# Fitting a minibinder to a Gcp-like domain

The site on this Gcp-like domain-containing protein from Porphyromonadaceae is largely helical, with aliphatic and aromatic side chains lying among serines and charged groups. A binder has to cover the greasy surface while compensating any polar group it takes out of water.

The target sequence: MLTLGISTSSGQFALILGEDNHLIFDSTNYKNSSELSEMLSYGLDLCNKNIADIKHIIVDIGPGGTSRVRTGISFANSLSYSLDIPVCPVSSMELAGIDAYDKYKLPVVSTVKSIKGNAYTGFYDNNKIVTIKYGKIEDTVPEMVKDVNSFSVVGFHRDQIINMSSMKNRTIVDSHLFFGNAKIFAEKSELFFDRGLKFPIFAQPITEETL

The starting minibinder, 94 residues long: MKSENKKVKILLRYLLLAVAKILKGNQEAVLDVLKVYEELVKDSKSYEDYEEIAKKIKKVMKKYKVDTSEVMKLLMKNFEEINKAIKKEMKKDE

The predicted pose of the binder on its target:
């Protein structure tokens, strides 16, 4: 079963092809074009696959750069409508959580910087995103981790969280990640299939207003 | 962006997607449409830019012999959803 993954919230734009939980194409291996259609064409050709073989699209819905997230979501929704295939939304924070949990087997706190000193903060535990909040990390992080003694951190505020005075009695693992790796959309694609959306319902970005 | 241009952008978006849906069995055609679509969704477009995109859509339709009446049928089928999308996008910028 051919799966298309799209993550544009952070770092390089990533277009991912997966087959039966195996990564077969990762656009981040190329210095490349930010043009998603060209990467899709190249990946399909390289892998001897047809666009009609795609059965699911998995898309990163942020939080992240607003214009970047909307570009990826628009591409995924458009292809979903055109091919009559589901689009499966995954937050950038769930992606970060899965990535860091695989490495450290701890709950994960991830952050994305926003305006006026605010941040999106996500808490991943028990194989799911538990909550996403918007605000100052000094307020959101202590509340999210009140019931855990150990966790790993991903994202912009890793150093700030590690050095936060309210956290000095906690065991905090620095993941050294700014964001989760989109290859997870291929390697763990089955986690996302049951959330598939089809026209007239489209994937929507996570914004402050949606939280 | 002015509200007239935003409405045109949304209508061209759905026109392009209708063409792609008609041609979904043809990989070359779908990829050609997606390339025009990526150009359309870029920010800060003028009316002249939308005229150029409309020409590119016509070119794709000619290349793949897309029947104009079939396109119009799909647009009418999805008329309510298209109007909702226009309202939603217009409201965000106000």
């Amino acid at each position: 079963m051919l799966t298309l993954g799209i993550s544009t919230s952070s770092g390089q734009f990533a277009l991912i092809l997966g087959e039966d939980n195996h990564l077969i194409f990762d656009s981040t291996n190329y210095k490349n074009s930010s043009e998603l259609s060209e990467m899709l064409s190249y990946g399909l050709d390289l892998c001897n696959k047809n666009i009609a073989d795609i059965k699911h699209i998995i898309v990163d819905i942020g939080p992240g750069g607003t214009s970047r997230v909307r570009t990826g979501i628009s591409f995924a929704n458009s292809l979903s409508y055109s091919l009559d295939i589901p689009v499966c939304p995954v937050s950038s924070m769930e992606l970060a959580g899965i990535d860091a949990y695989d490495k450290y087997k701890l709950p994960v706190v991830s952050t994305v910087k926003s305006i006026k000193g605010n941040a999106y903060t996500g808490f991943y535990d028990n194989n799911k995103i538990v909550t996403i909040k918007y605000g100052k990390i000094e307020d959101t992080v202590p509340e999210m981790v009140k019931d855990v003694n150990s966790f790993s951190v991903v994202g912009f505020h890793r150093d700030q969280i590690i050095n936060m005075s309210s956290m000095k009695n906690r065991t905090i693992v620095d993941s050294h990640l700014f964001f989760g790796n989109a290859k997870i959309f291929a390697e763990k694609s089955e986690l996302f299939f049951d959330r598939g959306l089809k026209f007239p319902i489209f994937a929507q970005p996570i914004t402050e207003e949606t939280l | 962006m002015k509200s007239e241009n935003k409405k045109v952008k949304i209508l061209l978006r759905y026109l392009l997607l209708a063409v792609a849906k008609i041609l979904k069995g043809n990989q070359e055609a779908v990829l050609d449409v997606l390339k025009v679509y990526e150009e359309l969704v870029k920010d800060s477009k003028s009316y002249e830019d939308y005229e150029e995109i409309a020409k590119k859509i016509k070119k794709v339709m000619k290349k793949y012999k897309v029947d104009t009446s079939e396109v119009m049928k799909l647009l009418m089928k999805n008329f309510e959803e298209i109007n909702k999308a226009i309202k939603k996008e217009m409201k965000k910028d106000e």

Every structure and binding effect here is computed, and none has been measured. Each round modifies the parent, meaning the best design so far. Replacements are always in the binder, and target residues are identified as such.

## 1. Positions 20, 24, 34 and 78

We begin with isoleucine in place of Ala20, arginine in place of Lys24, tyrosine in place of Leu34 and glutamate in place of Asn78. The originals respectively graze target Ser82, pair with target Asp84, rest on target Phe75 and hydrogen-bond to target Tyr81.

Under these replacements, the interface is predicted to become much weaker. No reliable bound arrangement emerges, and the blame cannot be divided.

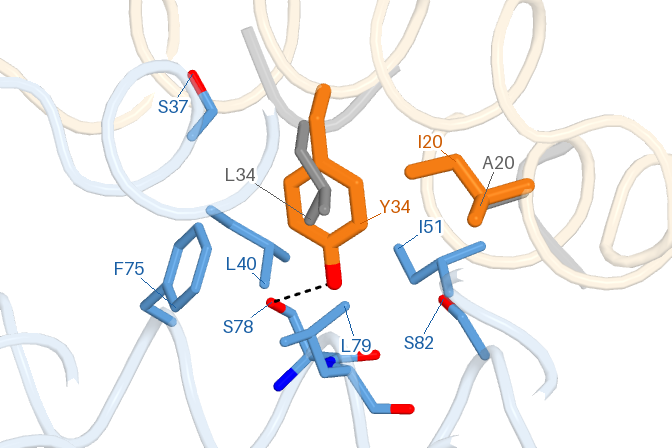
Tyrosine in place of Leu34 and isoleucine in place of Ala20 near target Phe75 and Ser82, with old side chains gray, new ones orange and target residues blue. Here and below, any dashes link polar atoms that lie close in one sampled model; the description keeps to bonds found in a majority of the models.

## 2. Position 42

Next is phenylalanine in place of Lys42, a helix 2 residue salt-bridged to target Glu35. When you put it in, predicted affinity falls. The ring lies against target Thr71, which apparently does not repay the lost charge pair in this parent.

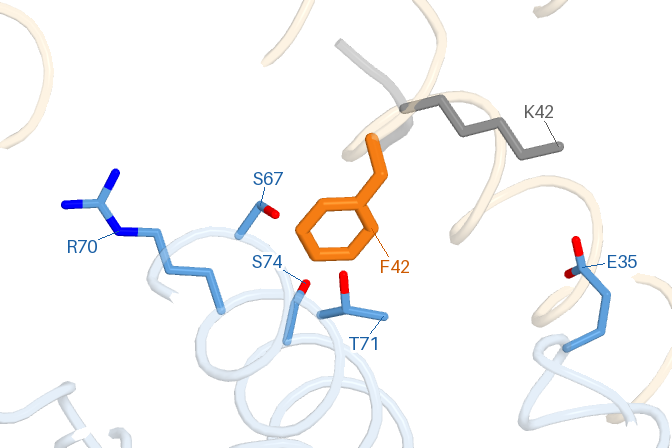
Phenylalanine in place of Lys42, with target Glu35 and Thr71.

## 3. Position 21

Here we have leucine in place of Lys21. From helix 1, the lysine leans on target Tyr81, hydrogen-bonds to its backbone and pairs with target Asp84.

Bearing leucine, the binder is expected to bind far less strongly, and its placement becomes uncertain. The likely reason is that a hydrocarbon can make neither polar interaction.

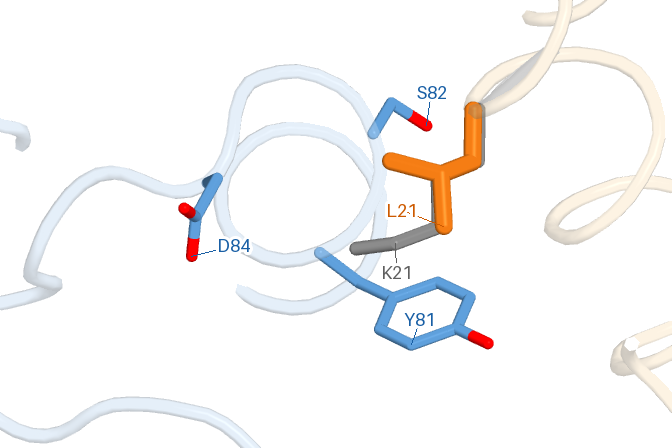
Leucine in place of Lys21, with target Tyr81, Ser82 and Asp84.

## 4. Position 21 again

Methionine in place of Lys21 offers an unbranched chain where the lysine meets target Tyr81 and Asp84. As far as predicted binding goes, it is severely detrimental, with no dependable pose. Since methionine approximates lysine's shape, both results point to the missing amino group.

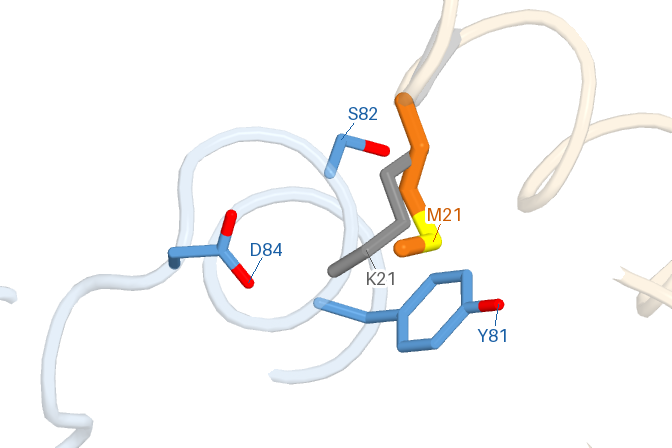
Methionine in place of Lys21, overlaid on the parent's pose beside target Tyr81 and Asp84.

## 5. Position 18

Phenylalanine goes in place of Ala18, which only brushes target Tyr81 from helix 1. In the modelled complex, this is an affinity-reducing change. The new ring does settle against that tyrosine, so the contacts leave the loss unexplained.

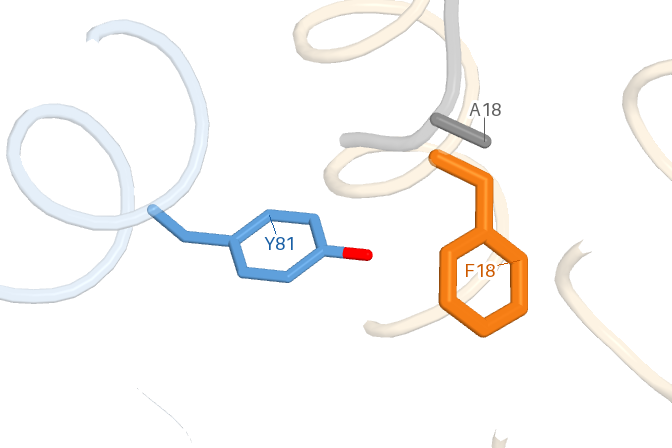
Phenylalanine in place of Ala18, beside target Tyr81.

## 6. Positions 20, 24, 34 and 81

This round combines glutamine in place of Ala20, tyrosine in place of Lys24, isoleucine in place of Leu34 and phenylalanine in place of Glu81. The first three originals meet target Ser82, Asp84 and Phe75 respectively, while Glu81 rests on target Phe199 and Pro200.

With these changes, the computed interface becomes far weaker. There is no trustworthy pose from which to pick a culprit.

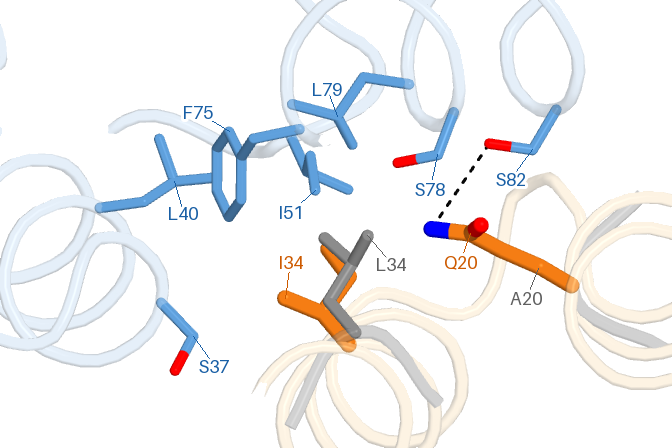
Isoleucine in place of Leu34 and glutamine in place of Ala20, with target Phe75, Leu79 and Ser82.

## 7. Position 30

Now take leucine in place of Val30, which sits on helix 2 against target Ile51. When you put it in, predicted affinity rises sharply, and this design becomes the parent.

Leucine keeps target Ile51 and reaches target Leu83, suggesting that its extra carbon fills hydrophobic space. Binder Lys21 and Lys24 also settle on target Ser82, and binder Val41 on target Ser74, although binder Tyr37 loses its hydrogen bond to target Ser78.

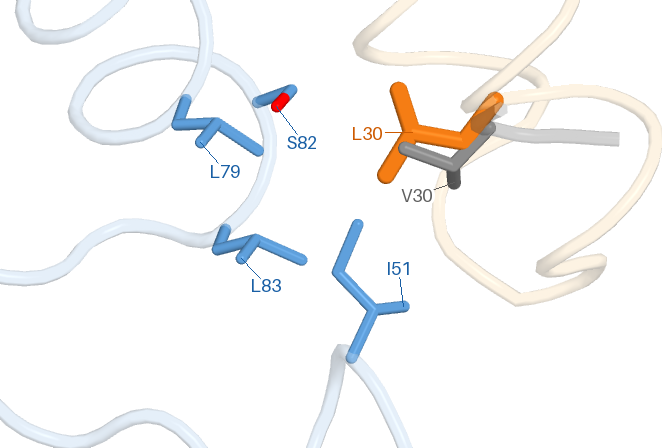
Leucine in place of Val30, with target Ile51, Leu79 and Leu83.

## 8. Positions 18, 31, 34 and 38

We put leucine in place of Ala18, isoleucine in place of Leu31, lysine in place of Leu34 and isoleucine in place of Glu38. Ala18 grazes target Tyr81, Leu31 covers target Leu40, Ser41 and Ile51, and Leu34 covers target Phe75 and Leu79. Binder Glu38 hydrogen-bonds to target Leu36 and Ser37.

Bearing all four, the binder is predicted to bind much less strongly and finds no convincing pose. A charge facing hydrophobic residues and the lost hydrogen bonds are both plausible causes.

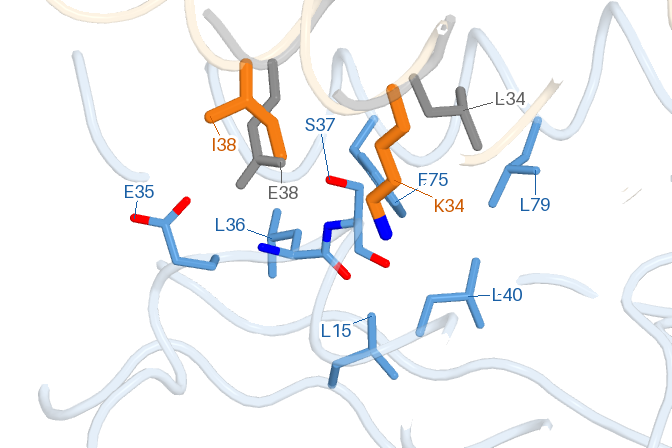
Isoleucine in place of Glu38 and lysine in place of Leu34, overlaid on the parent's pose near target Leu36, Ser37 and Phe75.

## 9. Position 38

Lysine in place of Glu38 reverses a charge on helix 2. The glutamate lies near the similarly charged target Glu35, while hydrogen-bonding to the backbone of target Leu36 and Ser37 and to that serine's hydroxyl.

For predicted binding, the reversal is strongly detrimental. Lysine does pair with target Glu35, but the hydrogen bonds vanish, and binder Lys42 loses its own bridge to that residue. The carboxylate's role as an acceptor probably outweighs the nearby repulsion.

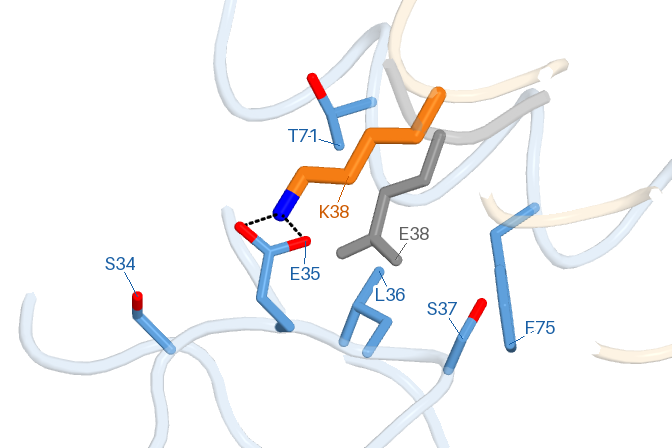
Lysine in place of Glu38, with target Glu35, Leu36 and Ser37.

## 10. Position 94

Aspartate in place of Glu94 shortens the terminal residue, which has no lasting target contact. In the computed complex, this is an affinity-enhancing change, and it is carried forward.

The aspartate finds no steady partner either. Elsewhere, binder Arg13 gains a hydrogen bond to target Ser74, and binder Ile82 meets target Tyr81 and Phe199. How the replacement would cause this is unclear.

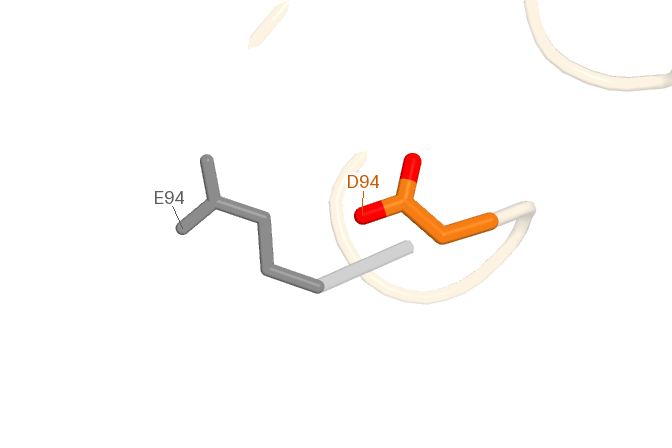
Aspartate in place of Glu94, with the old binder overlaid on the new pose and no target residue near enough to draw.

## 11. Position 42 in the current parent

Phenylalanine in place of Lys42 returns. The lysine now hydrogen-bonds to the backbone of target Ser34 and touches target Thr71, besides pairing with target Glu35.

Under this replacement, the interface is expected to weaken. The ring only skims target Ser67 and Thr71, seemingly a poor trade for the polar contacts, and binder Glu89 lets go of target Ser74.

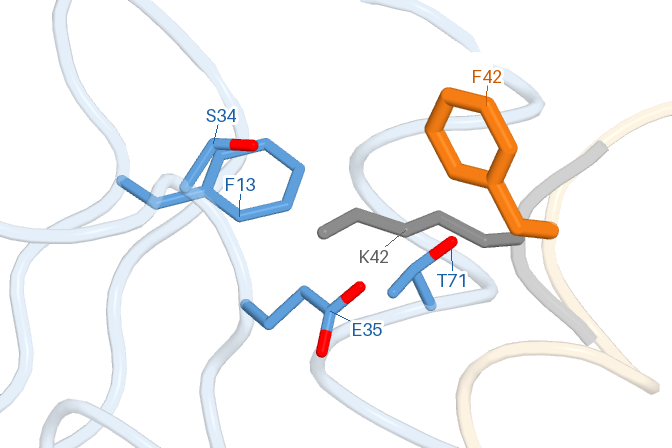
Phenylalanine in place of Lys42, with target Phe13, Ser34, Glu35 and Thr71.

## 12. Positions 37, 42, 88 and 93

Phenylalanine in place of Lys42 now comes with leucine in place of Tyr37, leucine in place of Lys88 and tryptophan in place of Asp93. Lys42 has the contacts just described, Tyr37 covers target Ser74 and Ser78, Lys88 touches target Gln204, and Asp93 pairs with target Arg70.

When you put these in together, predicted affinity rises, and all four pass into the parent.

Phe42 now nestles among target Phe13, Ser67, Arg68 and Thr71. Leu37 keeps target Ser74, Trp93 lies on target Arg70, and Leu88 makes only glancing contact. Binder Arg13 gains a hydrogen bond to target Ser78, while binder Leu30 loses target Leu83. Perhaps the smaller residue at 37 lets helix 2 seat the ring better, but no single replacement can take the credit.

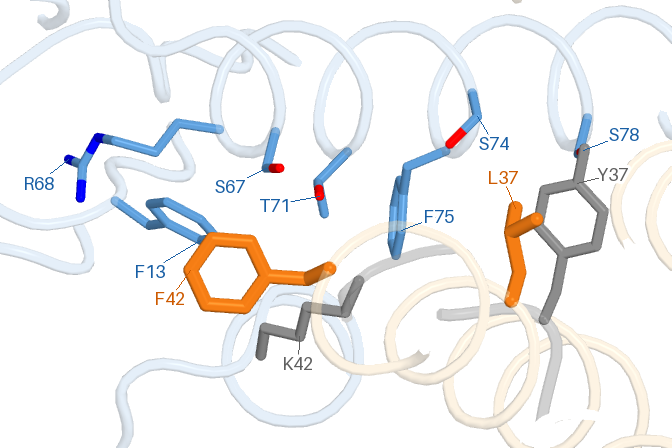
Phenylalanine in place of Lys42 and leucine in place of Tyr37, with target Phe13, Arg68, Thr71 and Ser74.

## 13. Position 33

Threonine in place of Val33 adds a hydroxyl at a helix 2 position without persistent target contact. Bearing it, the binder is predicted to bind about as strongly, and the parent stays. Threonine also stays clear of the target, which probably explains the indifference.

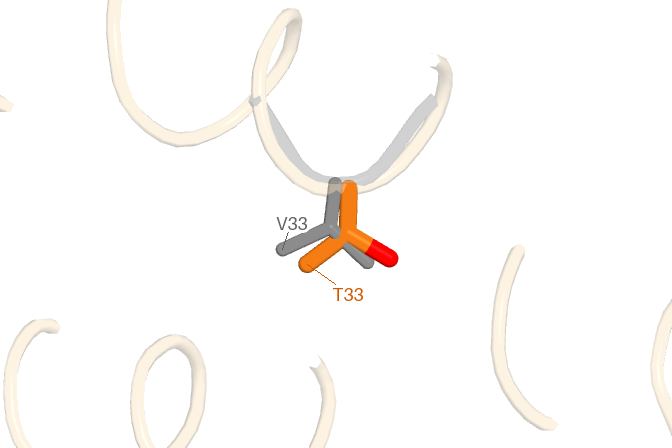
Threonine in place of Val33, with no target residue within drawing range.

## 14. Position 15

Alanine in place of Leu15 trims a helix 1 residue that has no regular target partner. As far as modelled binding goes, this is neutral, and it is not kept. Alanine makes no steady contact either, so the interface seems not to need bulk here.

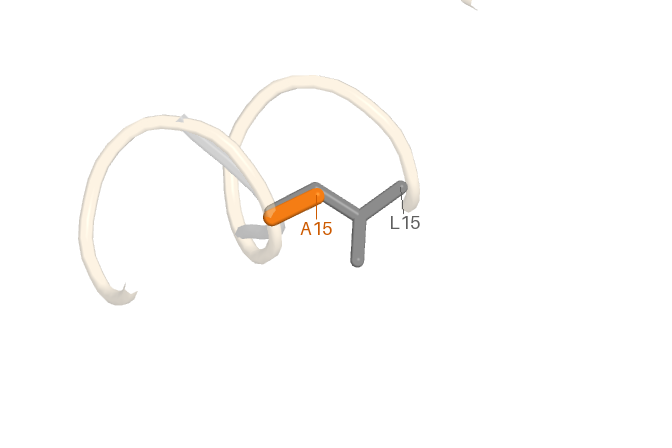
Alanine in place of binder Leu15, with no target residue close enough to show.

## 15. Positions 20, 42, 78 and 89

We try asparagine in place of Ala20, isoleucine in place of Phe42, proline in place of Asn78 and glutamine in place of Glu89. Ala20's backbone hydrogen-bonds to target Ser82, Phe42 occupies the patch around target Phe13, and Asn78 brushes target Tyr81 and Phe199. Glu89 touches target Ser74 and hydrogen-bonds to target Asn77.

For the predicted complex, this is a strongly affinity-reducing change, leaving no well-defined pose. Proline may disrupt helix 4, though its effect is not isolated.

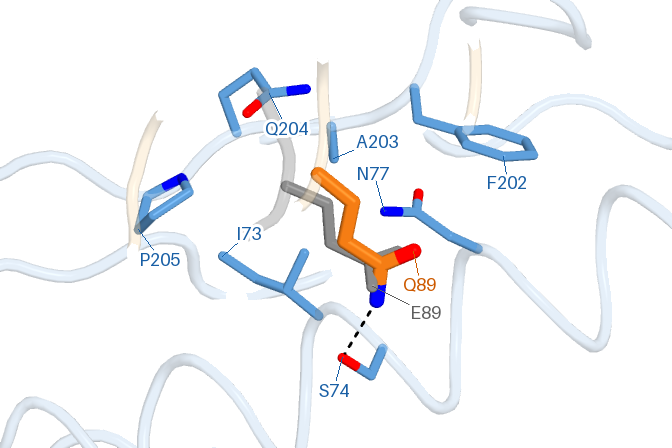
Glutamine in place of Glu89, with target Ser74 and Asn77.

## 16. Position 17

Isoleucine goes in place of Leu17, which reaches from helix 1 to target Ser78, Tyr81 and Phe202. Under this replacement, the computed interface becomes weaker.

Isoleucine misses target Phe202, and binder Arg13 loses its hydrogen bonds to target Ser74 and Ser78. Branching nearer the backbone probably spoils the local fit.

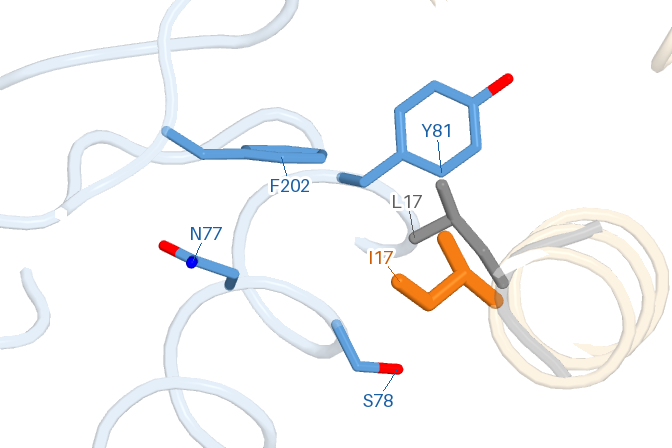
Isoleucine in place of Leu17, with target Ser78, Tyr81 and Phe202.

## 17. Positions 27, 42, 81 and 92

This round has arginine in place of Gln27, tyrosine in place of Phe42, asparagine in place of Glu81 and serine in place of Lys92. The originals respectively hydrogen-bond to target Ile51's backbone, cover the target Phe13 patch, rest on target Phe199 and Pro200, and pair with target Glu209.

When you put them in, predicted affinity roughly holds, and the parent is retained. Arg27 hydrogen-bonds to target Ser41 and pairs with target Asp45, Tyr42 and Asn81 preserve the old contacts, and Ser92 gives up target Glu209. Gains and losses may cancel.

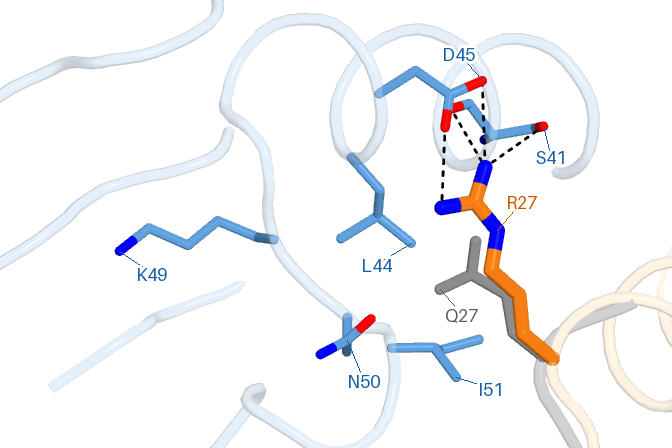
Arginine in place of Gln27, with target Ser41, Leu44, Asp45 and Ile51.

## 18. Another side chain at position 42

Leucine in place of Phe42 removes the ring that meets target Phe13, Ser67, Arg68 and Thr71. Bearing leucine, the binder is expected to bind with about the same strength, so the parent stands. Leucine keeps those partners except target Thr71, suggesting that aromaticity is dispensable.

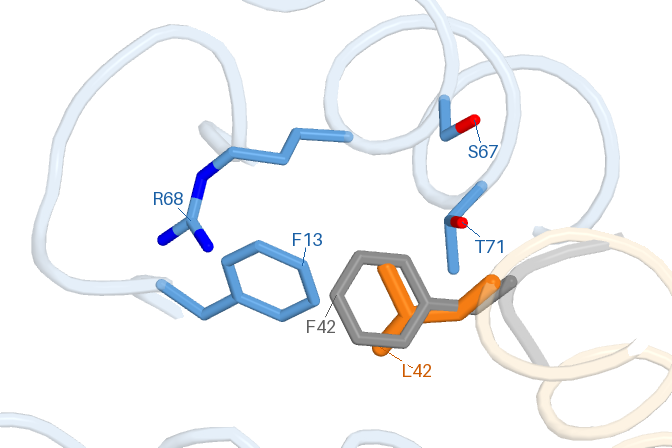
Leucine in place of Phe42, with target Phe13, Ser67, Arg68 and Thr71.

## What the predictions favor

The best design comes from round 12 and is predicted to bind far better than the start, with a confidently modelled interface. Its new residues are Leu30, Leu37, Phe42, Leu88, Trp93 and Asp94.

Its sequence: MKSENKKVKILLRYLLLAVAKILKGNQEALLDVLKVLEELVFDSKSYEDYEEIAKKIKKVMKKYKVDTSEVMKLLMKNFEEINKAIKLEMKKWD

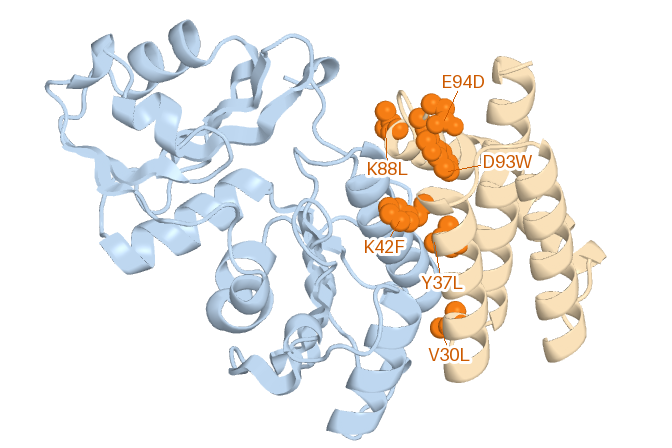
The final complex, with the target pale blue, the binder pale orange and side chains that differ from the start as orange spheres.

The predictions favor well-fitted leucines: at binder position 30, against target Ile51, leucine beats valine, and at 17, against target Tyr81 and Phe202, it beats isoleucine. Binder Leu31 and Leu34 extend that surface over target Leu40 and Phe75, though neither is tested alone.

They also favor keeping the polar groups that engage the target's backbone: a lysine at binder position 21 donating to target Tyr81, and a glutamate at 38 accepting from target Leu36 and Ser37.

Binder position 42 depends on context. Lysine beats phenylalanine as a lone choice in the earlier parents, but alongside Leu37, Leu88 and Trp93, phenylalanine and leucine suit the target Phe13 patch about equally.

The changes to avoid, on these predictions, are a hydrophobic residue at 21, charge reversal at 38, beta-branching at 17 and a bulky ring at 18.